Antibody variants against a bacterial S-adenosylmethionine tRNA ribosyltransferase

The target was a bacterial S-adenosylmethionine tRNA ribosyltransferase, possibly a single domain of it. Its site combined parts of helices and strands with several loops and the end of the chain. Everything said here about binding, structures and outcomes alike, was computed rather than measured.

Target sequence: MAESIRRLATQRGAEKSICPSEVARELGGESWRGLMRPVRDTAMELARQGEIEVLRKGKPVEPGEVRGVIRLRIAAR

Starting antibody Fv: VH: QVQLVQSGAEVKKPGASVKVSCKAFGYTSDSDYIHWVRQAPGQGLEWVGWIKPYSGNANYAQKFQGRVTMTRDTSISTAYMELSRLRSDDTAVYYCARAVSDSKDKVIWGQGTMVTVSS VL: DIQMTQSPSSVSASVGDRVTIACRASESILTLLNWYQQRPGKAPQLLIYAASNLGSGVPSRFSGSGSGTDFTLTINSLQPEDFATYYCQQTFGATDTFGGGTKLEIK

Backbone model:
């Protein structure tokens, strides 16, 4: 799961973002909705480690405090 | 725009510790990364670690695990790097650098702090 | 920590030359590689982020390419201000690593 998040975010490029559902759909096919929570949790852990960033309304936010719609992007370390 | 100002040069004896400060002036983001990078005289760049100012979460290069501590005081926009059990080969210029989370095309560097370790 | 091997360690060139510098990672870092320029007595400055994107204010004669383990910085039409030391930096995973540097000297 973490590898899929990193790969999809990298393929999208440093200036753009992905939706967590893109990762869920790649991994789960028709059962993708059941993967949304695991994808968000994995994304938060990757963000804590500095590998990606979590975005709200186009702005990076700290992981674990986020409610509502998020997007994911390769971290600018 | 942001400017980083570091504390002044330090001379230390082997076995001592040093704490270098890095103060930000101007707008900063809680999602920025503060890197510490050192350069021994005539040598290349060596990454020491990064800290996130908001969470205080930090990661260190394996070489420095157990000897380095990175902290911050968000009330004064200042990051710190403390290196303990100093050796002569810790003699270097220590830089802080701020990776701007809102502008991936920008990294802002401090002026550097010379730390000399000699008996 | 991921090892970064940079080559050559130094290069002599003339104004107007095209220069290529290589960087190799010990494992795949996708495209998570930056290039820095350091002029003598100065702090480093970002040139390229995420393998191929120009840093702010960086002239278009600089370009980066590569993915996985092999990366290249190219300087087209070398200028006097380009005589400096160049470093790659991987930003994959939780820790970073700089390459050993490439010193670009005037011929």
């Amino acid at each position: 799961m973490a590898e899929s998040i990193r790969r999809l975010a990298t393929q999208r490029g440093a200036e753009k973002s992905i939706c967590p559902s893109e990762v869920a759909r790649e991994l789960g096919g028709e059962s993708w909705r059941g993967l949304m929570r695991p994808v968000r949790d994995t994304a938060m852990e990757l963000a804590r480690q500095g590998e990606i960033e979590v975005l709200r309304k186009g702005k990076p936010v700290e992981p674990g405090e986020v409610r509502g719609v998020i997007r994911l992007r390769i971290a600018a370390r | 725009q942001v400017q980083l100002v570091q504390s002044g040069a330090e001379v230390k004896k082997p076995g001592a510790s040093v704490k270098v400060s890095c103060k930000a002036f101007g707008y900063t983001s809680d999602s920025d990364y503060i890197h510490w990078v050192r350069q021994a005289p005539g040598q290349g760049l060596e990454w020491v670690g990064w800290i996130k100012p908001y969470s205080g979460n930090a990661n260190y290069a394996q070489k420095f695990q157990g000897r380095v501590t990175m902290t911050r005081d968000t009330s004064i926009s200042t990051a710190y790097m403390e290196l303990s059990r100093l050796r002569s080969d810790d003699t270097a210029v220590y830089y802080c650098a701020r990776a701007v989370s809102d502008s991936k095309d920008k990294v802002i560097w401090g002026q550097g702090t010379m730390v000399t370790v000699s008996s | 920590d991921i090892q970064m091997t940079q080559s050559p360690s130094s290069v002599s060139a003339s104004v107007g030359d095209r220069v290529t510098i290589a960087c190799r990672a010990s494992e795949s870092i996708l495209t998570l590689l930056n290039w820095y320029q350091q002029r003598p007595g100065k702090a480093p400055q970002l040139l390229i982020y995420a393998a191929s994107n120009l840093g702010s204010g960086v002239p278009s004669r600089f370009s980066g390419s590569g993915s996985g383990t092999d990366f290249t910085l190219t300087i087209n039409s070398l200028q006097p201000e380009d005589f400096a030391t160049y470093y790659c930096q991987q930003t994959f995973g939780a820790t970073d690593t700089f390459g050993g540097g490439t010193k670009l000297e005037i011929k």

Residues are numbered sequentially along each chain. Antibody residues are marked VH or VL, and unmarked residues belong to the target.

The first design combined VL Thr31Tyr and VL Leu32Tyr in CDR-L1 and was inferior to the start by the score. The original side chains had rested against Thr10 and Ile74, respectively. The variant could not be placed reliably on the target, so crowding by the larger rings is only a possible explanation. The start remained the working design.

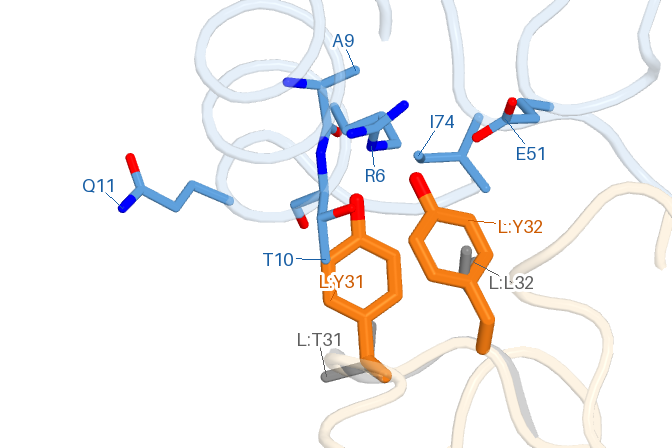
VL Thr31Tyr and VL Leu32Tyr are laid onto the earlier pose, with old side chains gray, new ones orange and target residues, including Thr10 and Ile74, blue. The close-ups each come from a single predicted structure, whose polar contacts are dashed; a bond that most other predictions lack is treated as absent in the text.

VL Leu32Gln, in the same loop, left the score about level and was not kept. Glutamine preserved the contact with Ile74 and added a hydrogen bond to the Ala75 backbone. That bond may only have repaid the cost of taking a polar group out of water.

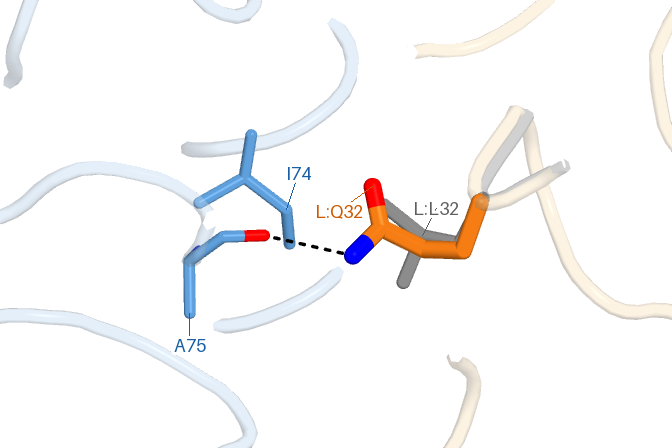
VL Leu32Gln is shown beside Ile74 and Ala75.

VH Lys104Pro, in CDR-H3, was predicted to stabilize the complex greatly and became the working design. Lysine had formed a salt bridge with Glu53 and hydrogen bonds to the backbones of Ala14 and Ile74, but its positive charge lay near Arg73. Proline simply sat against Ala14 and Glu15. Nearby, VH Ser101 gained a hydrogen bond to Glu53 and VH Asp102 a salt bridge with Arg73. VL Leu32 also reached Thr10, while VH His35 lost its packing against Arg77. Removing the repulsion and stiffening the loop probably let the neighbouring residues pair better with the target.

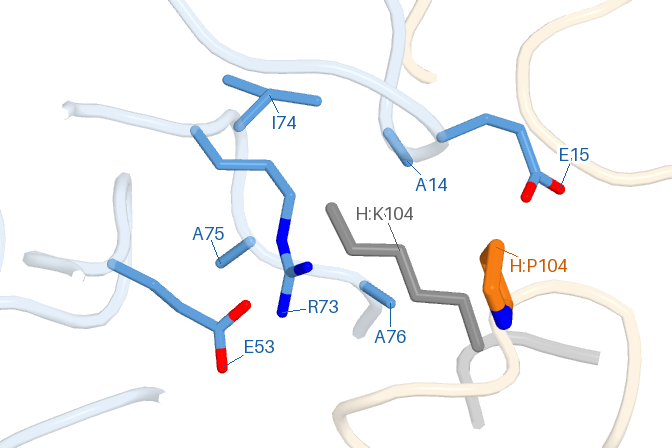
VH Lys104Pro is shown with Ala14, Glu15, Glu53 and Arg73.

A design with VH Ser31Tyr in CDR-H1 was superior by the score, and the change was carried forward. Serine had touched only Pro60, whereas tyrosine covered Val61 too, and VH Tyr33 gained a hydrogen bond to the Gly50 backbone. The broad ring plausibly suited this nonpolar stretch of target loop.

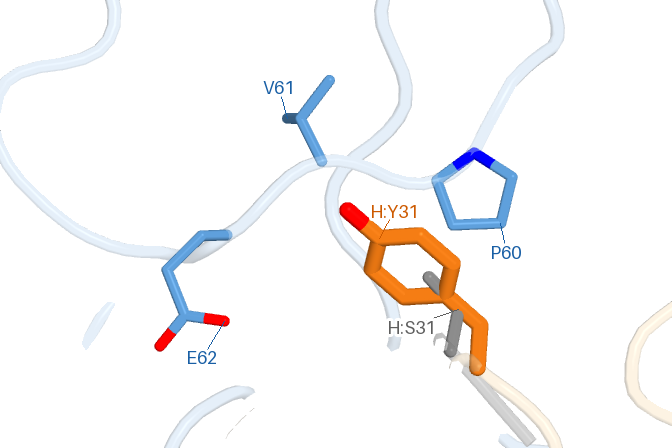
VH Ser31Tyr faces Pro60, Val61 and Glu62.

Together, VL Thr91Phe and VL Phe92Arg in CDR-L3 were predicted to destabilize the complex markedly and were dropped. VL position 91 kept its packing and backbone hydrogen bond with Arg77. At VL position 92, a ring lying against Arg6 gave way to a like charge beside it, albeit with a salt bridge to Glu3. The hydrogen bonds from VH Tyr33 to Gly50 and VH Ser101 to Glu53 also disappeared. Repulsion may have contributed, but neither change was tested alone.

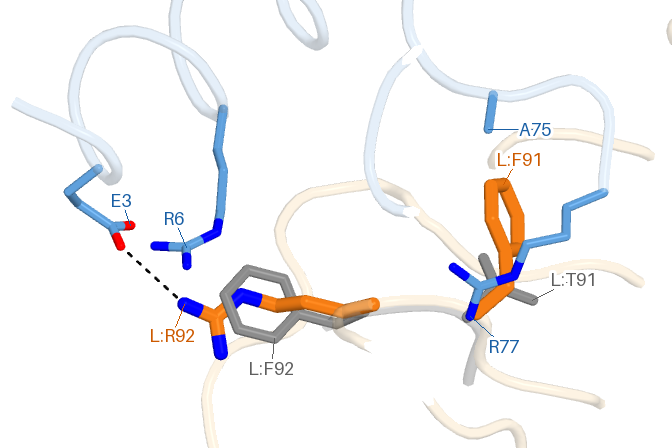
VL Thr91Phe and VL Phe92Arg appear with Glu3, Arg6 and Arg77.

VL Thr91Asp was far inferior to the working design by the score. Threonine had lain against Arg77, and an acid might seem a natural partner for that arginine, but no dependable binding geometry emerged. One possibility is that a further negative charge was unwelcome where VL Asp96 already paired with Arg77.

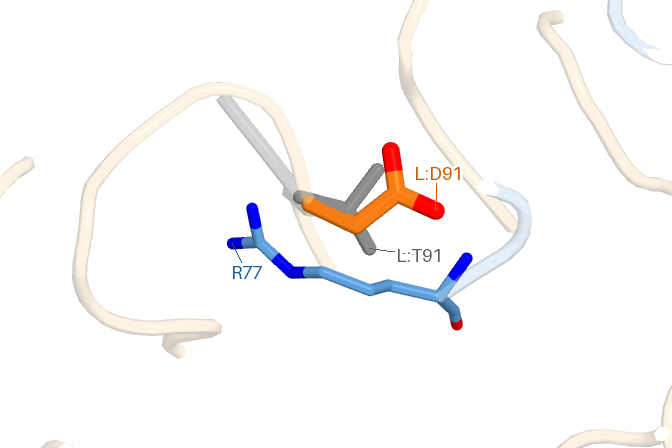
VL Thr91Asp is overlaid on the earlier pose beside Arg77.

With VL Gly93Arg, also in CDR-L3, predicted stability was essentially unchanged, and glycine stayed. The hydrogen bond to Arg77 survived, as it came from the antibody's backbone. The new side chain leaned on Glu51 but approached the like charge of Arg6, effects that may have cancelled.

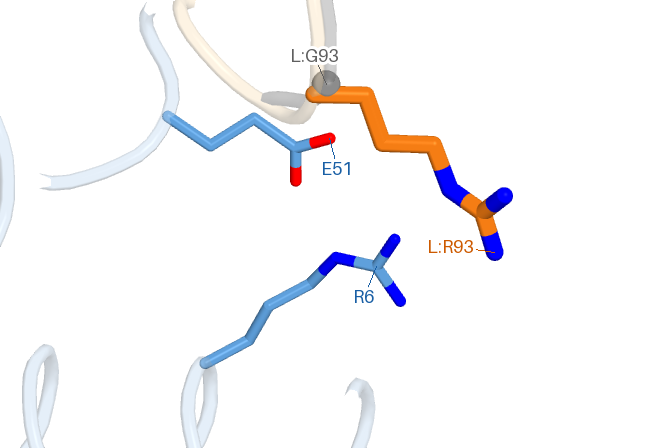
VL Gly93Arg is drawn with Arg6 and Glu51.

Pairing VH Tyr31Asn in CDR-H1 with VL Leu30Phe in CDR-L1 gave a design far inferior by the score. Tyrosine had covered Pro60 and Val61, and leucine had fitted against Arg6 and Thr10. The variant's placement was uncertain, so lost nonpolar surface at one position could not be distinguished from excess bulk at the other. Neither change was kept.

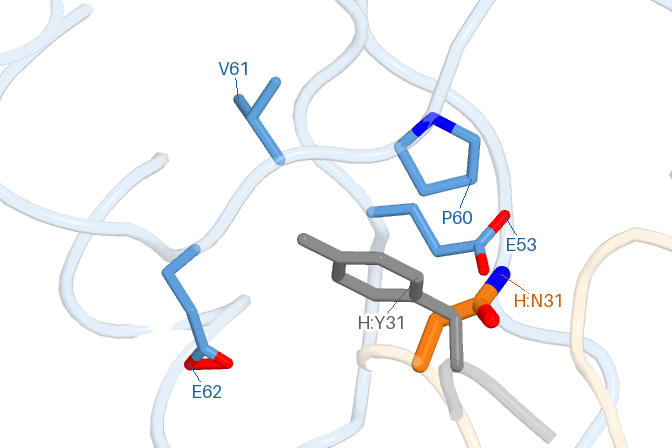
VH Tyr31Asn is shown near Pro60, Val61 and Glu62.

Strong destabilization of the complex was predicted for VL Asp96Tyr in CDR-L3, which was set aside. Aspartate had made a salt bridge with Arg77, which neutral tyrosine cannot supply. That loss is a likely cause, although there was no trustworthy model of the new contacts.

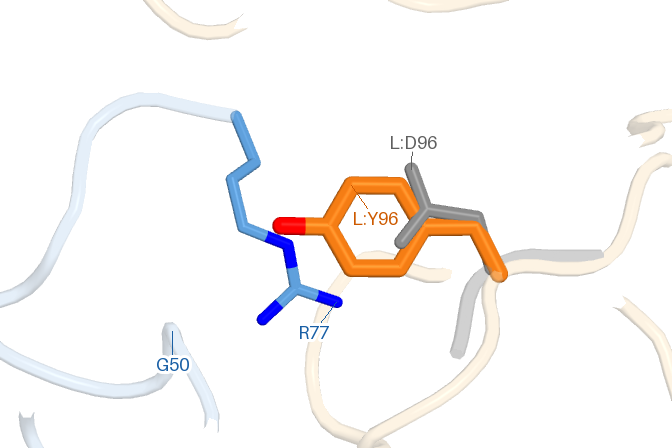
VL Asp96Tyr is laid onto the earlier pose with Gly50 and Arg77.

VH Ser101Asp in CDR-H3 and VL Thr95Glu in CDR-L3 were jointly far inferior by the score and were discarded. Serine had hydrogen-bonded to Glu53, and the threonine backbone to Arg77. An aspartate facing Glu53 would be expected to repel it, but the variant had no reliable pose and either change could have been responsible.

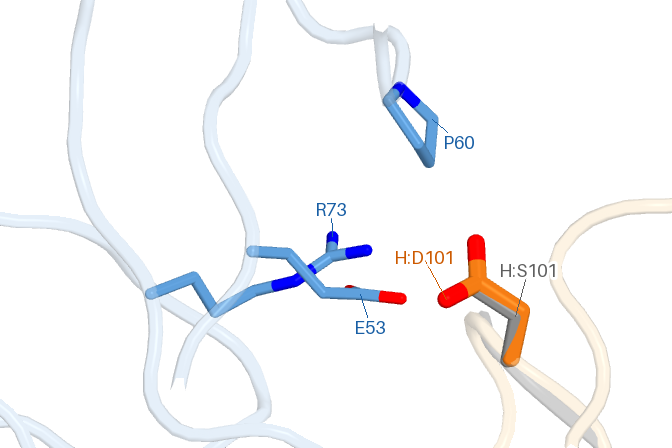
VH Ser101Asp is superimposed on the earlier pose near Glu53, Pro60 and Arg73.

The next design carried VH Tyr31Met and VH Pro104Ala, which were predicted to destabilize the complex and were not adopted. Methionine still met Pro60 and Val61 and extended to Glu62, but alanine only grazed Ala14 and Glu15, where proline had fitted closely. Gains elsewhere included a salt bridge from VH Lys52 to Glu62, while VH Tyr33 and VH Ser101 lost their hydrogen bonds to Gly50 and Glu53. A looser CDR-H3 would fit this pattern, though the pairing left the cause open.

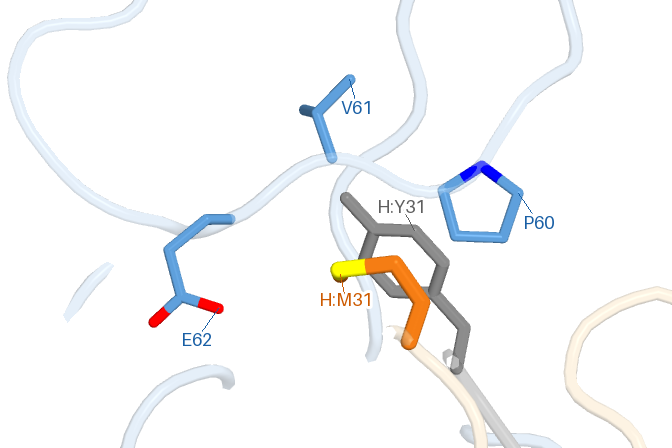
VH Tyr31Met appears beside Pro60, Val61 and Glu62.

VH Tyr33Phe in CDR-H1 with VL Asn53Lys in CDR-L2 was superior by the score, and both entered the working design. Phenylalanine gave up the hydrogen bond to the Gly50 backbone but kept the ring against Gly50, Ala75 and Arg77. Asparagine had made no lasting contact, whereas lysine formed a salt bridge with Glu15. The new charge pair may have outweighed the lost bond, but the changes were not assessed separately.

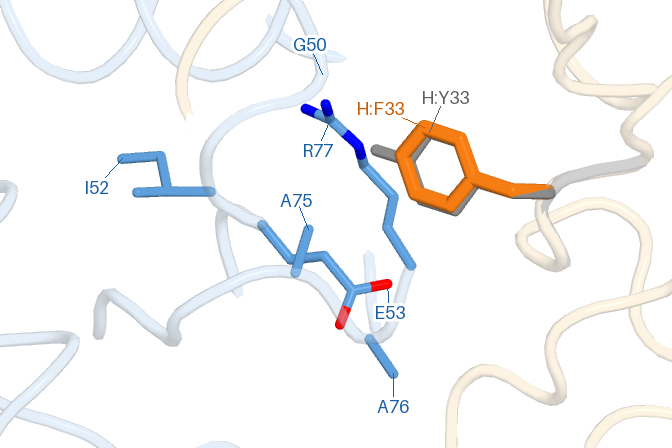
VH Tyr33Phe is shown among Gly50, Ala75 and Arg77.

VL Asp96Thr was predicted to destabilize the complex severely, so aspartate stayed. Threonine made no consistent contact, and the salt bridge with Arg77 was gone. VL Asn34 and the VL Ala94 backbone gained hydrogen bonds to Arg77, while VL Thr95 lost its own. Since small and large neutral replacements both fared badly, the charge itself probably mattered.

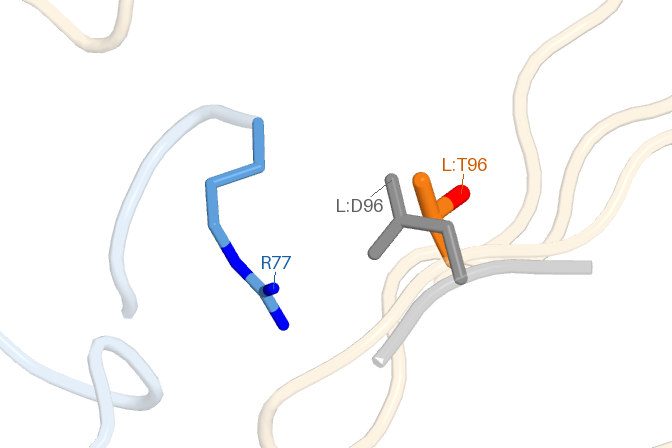
VL Asp96Thr is drawn next to Arg77.

The score hardly moved with VL Ala94Ser in CDR-L3, and the working design stood. Alanine had brushed Gln49, Glu51 and Arg77, and serine settled against Gln49, apparently too small a difference to matter.

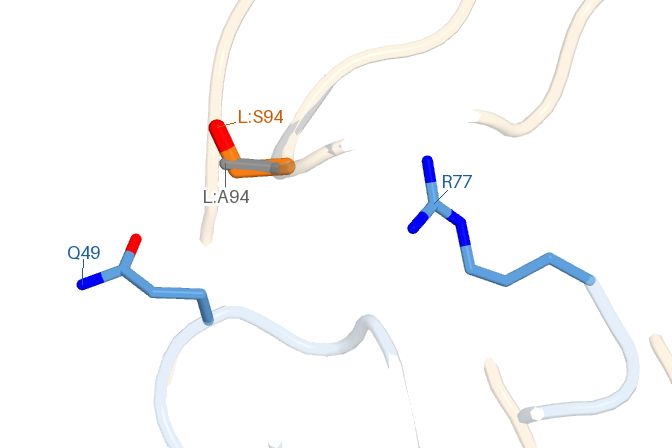
VL Ala94Ser appears with Gln49 and Arg77.

In the same loop, VL Ala94His with VL Thr95Trp was inferior by the score and was not retained. Histidine only skimmed Glu51, and tryptophan lacked the backbone hydrogen bond that threonine had made to Arg77. VH Asn59 lost its bond to Gln49 and VL Leu30 its contact with Arg6, although VH His35 gained packing against Arg77 and VL Phe92 a backbone bond to Arg6. The bulky pair may have shifted the loop.

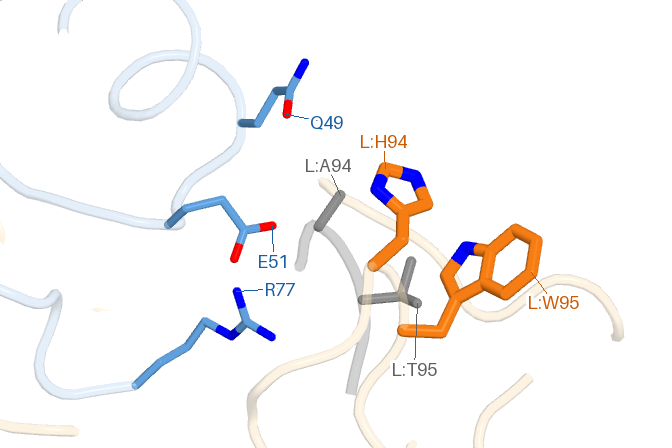
VL Ala94His and VL Thr95Trp are shown with Gln49, Glu51 and Arg77.

VL Thr31Ser in CDR-L1 was roughly neutral by the score and was left out. Both side chains made only glancing contact with Thr10, so the missing methyl group probably mattered little. VL Tyr49 gained packing against Glu15 without evident benefit.

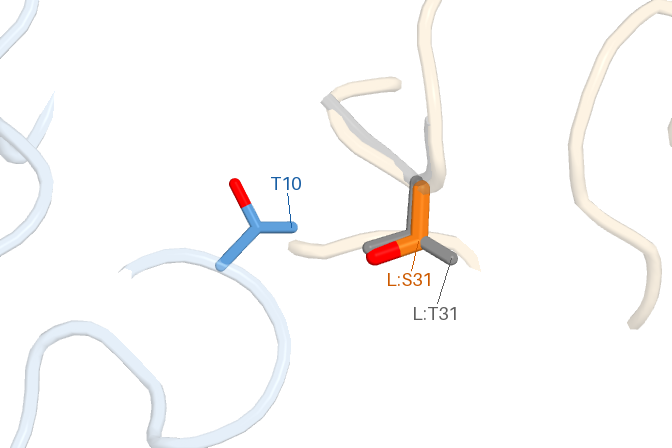
VL Thr31Ser is shown beside Thr10.

The best design overall carried VH Ser31Tyr, VH Tyr33Phe, VH Lys104Pro and VL Asn53Lys. It was far superior to the start by the score, and its interface was predicted with confidence.

Final antibody Fv: VH: QVQLVQSGAEVKKPGASVKVSCKAFGYTSDYDFIHWVRQAPGQGLEWVGWIKPYSGNANYAQKFQGRVTMTRDTSISTAYMELSRLRSDDTAVYYCARAVSDSPDKVIWGQGTMVTVSS VL: DIQMTQSPSSVSASVGDRVTIACRASESILTLLNWYQQRPGKAPQLLIYAASKLGSGVPSRFSGSGSGTDFTLTINSLQPEDFATYYCQQTFGATDTFGGGTKLEIK

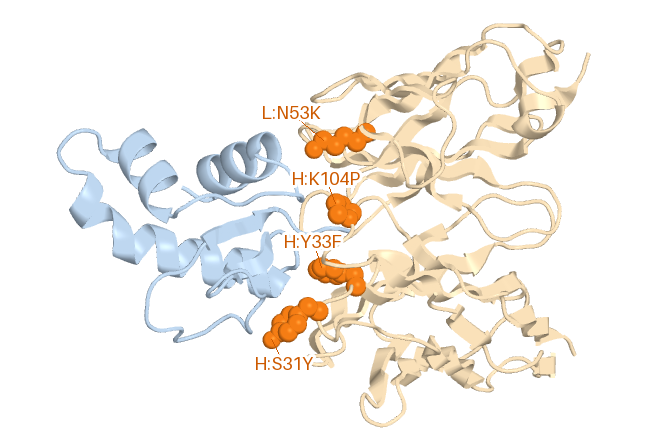
The whole complex shows the target in pale blue and the antibody in pale orange, with side chains that differ from the start as orange spheres.

The predictions favored a binder that surrounded Arg77 with an acid at VL 96, threonine at VL 91, hydrogen bonds from the CDR-L3 backbone and an aromatic ring at VH 33. In CDR-H3 they favored proline at VH 104 against Ala14 and Glu15, with VH Ser101 paired to Glu53 and VH Asp102 to Arg73. Tyrosine at VH 31 suited Pro60 and Val61, and the best design also had lysine at VL 53 opposite Glu15 and nonpolar side chains at VL 30 and VL 92 along Arg6. The tested single changes at VL 31, 32, 93 and 94 made little difference. The predictions argued against neutralizing VL 96, or placing an acid at VL 91 or lysine at VH 104. Less certainly, because the changes came in pairs, they also disfavored an acid facing Glu53, arginine at VL 92, and added bulky rings in CDR-L1 or at VL 94 and 95.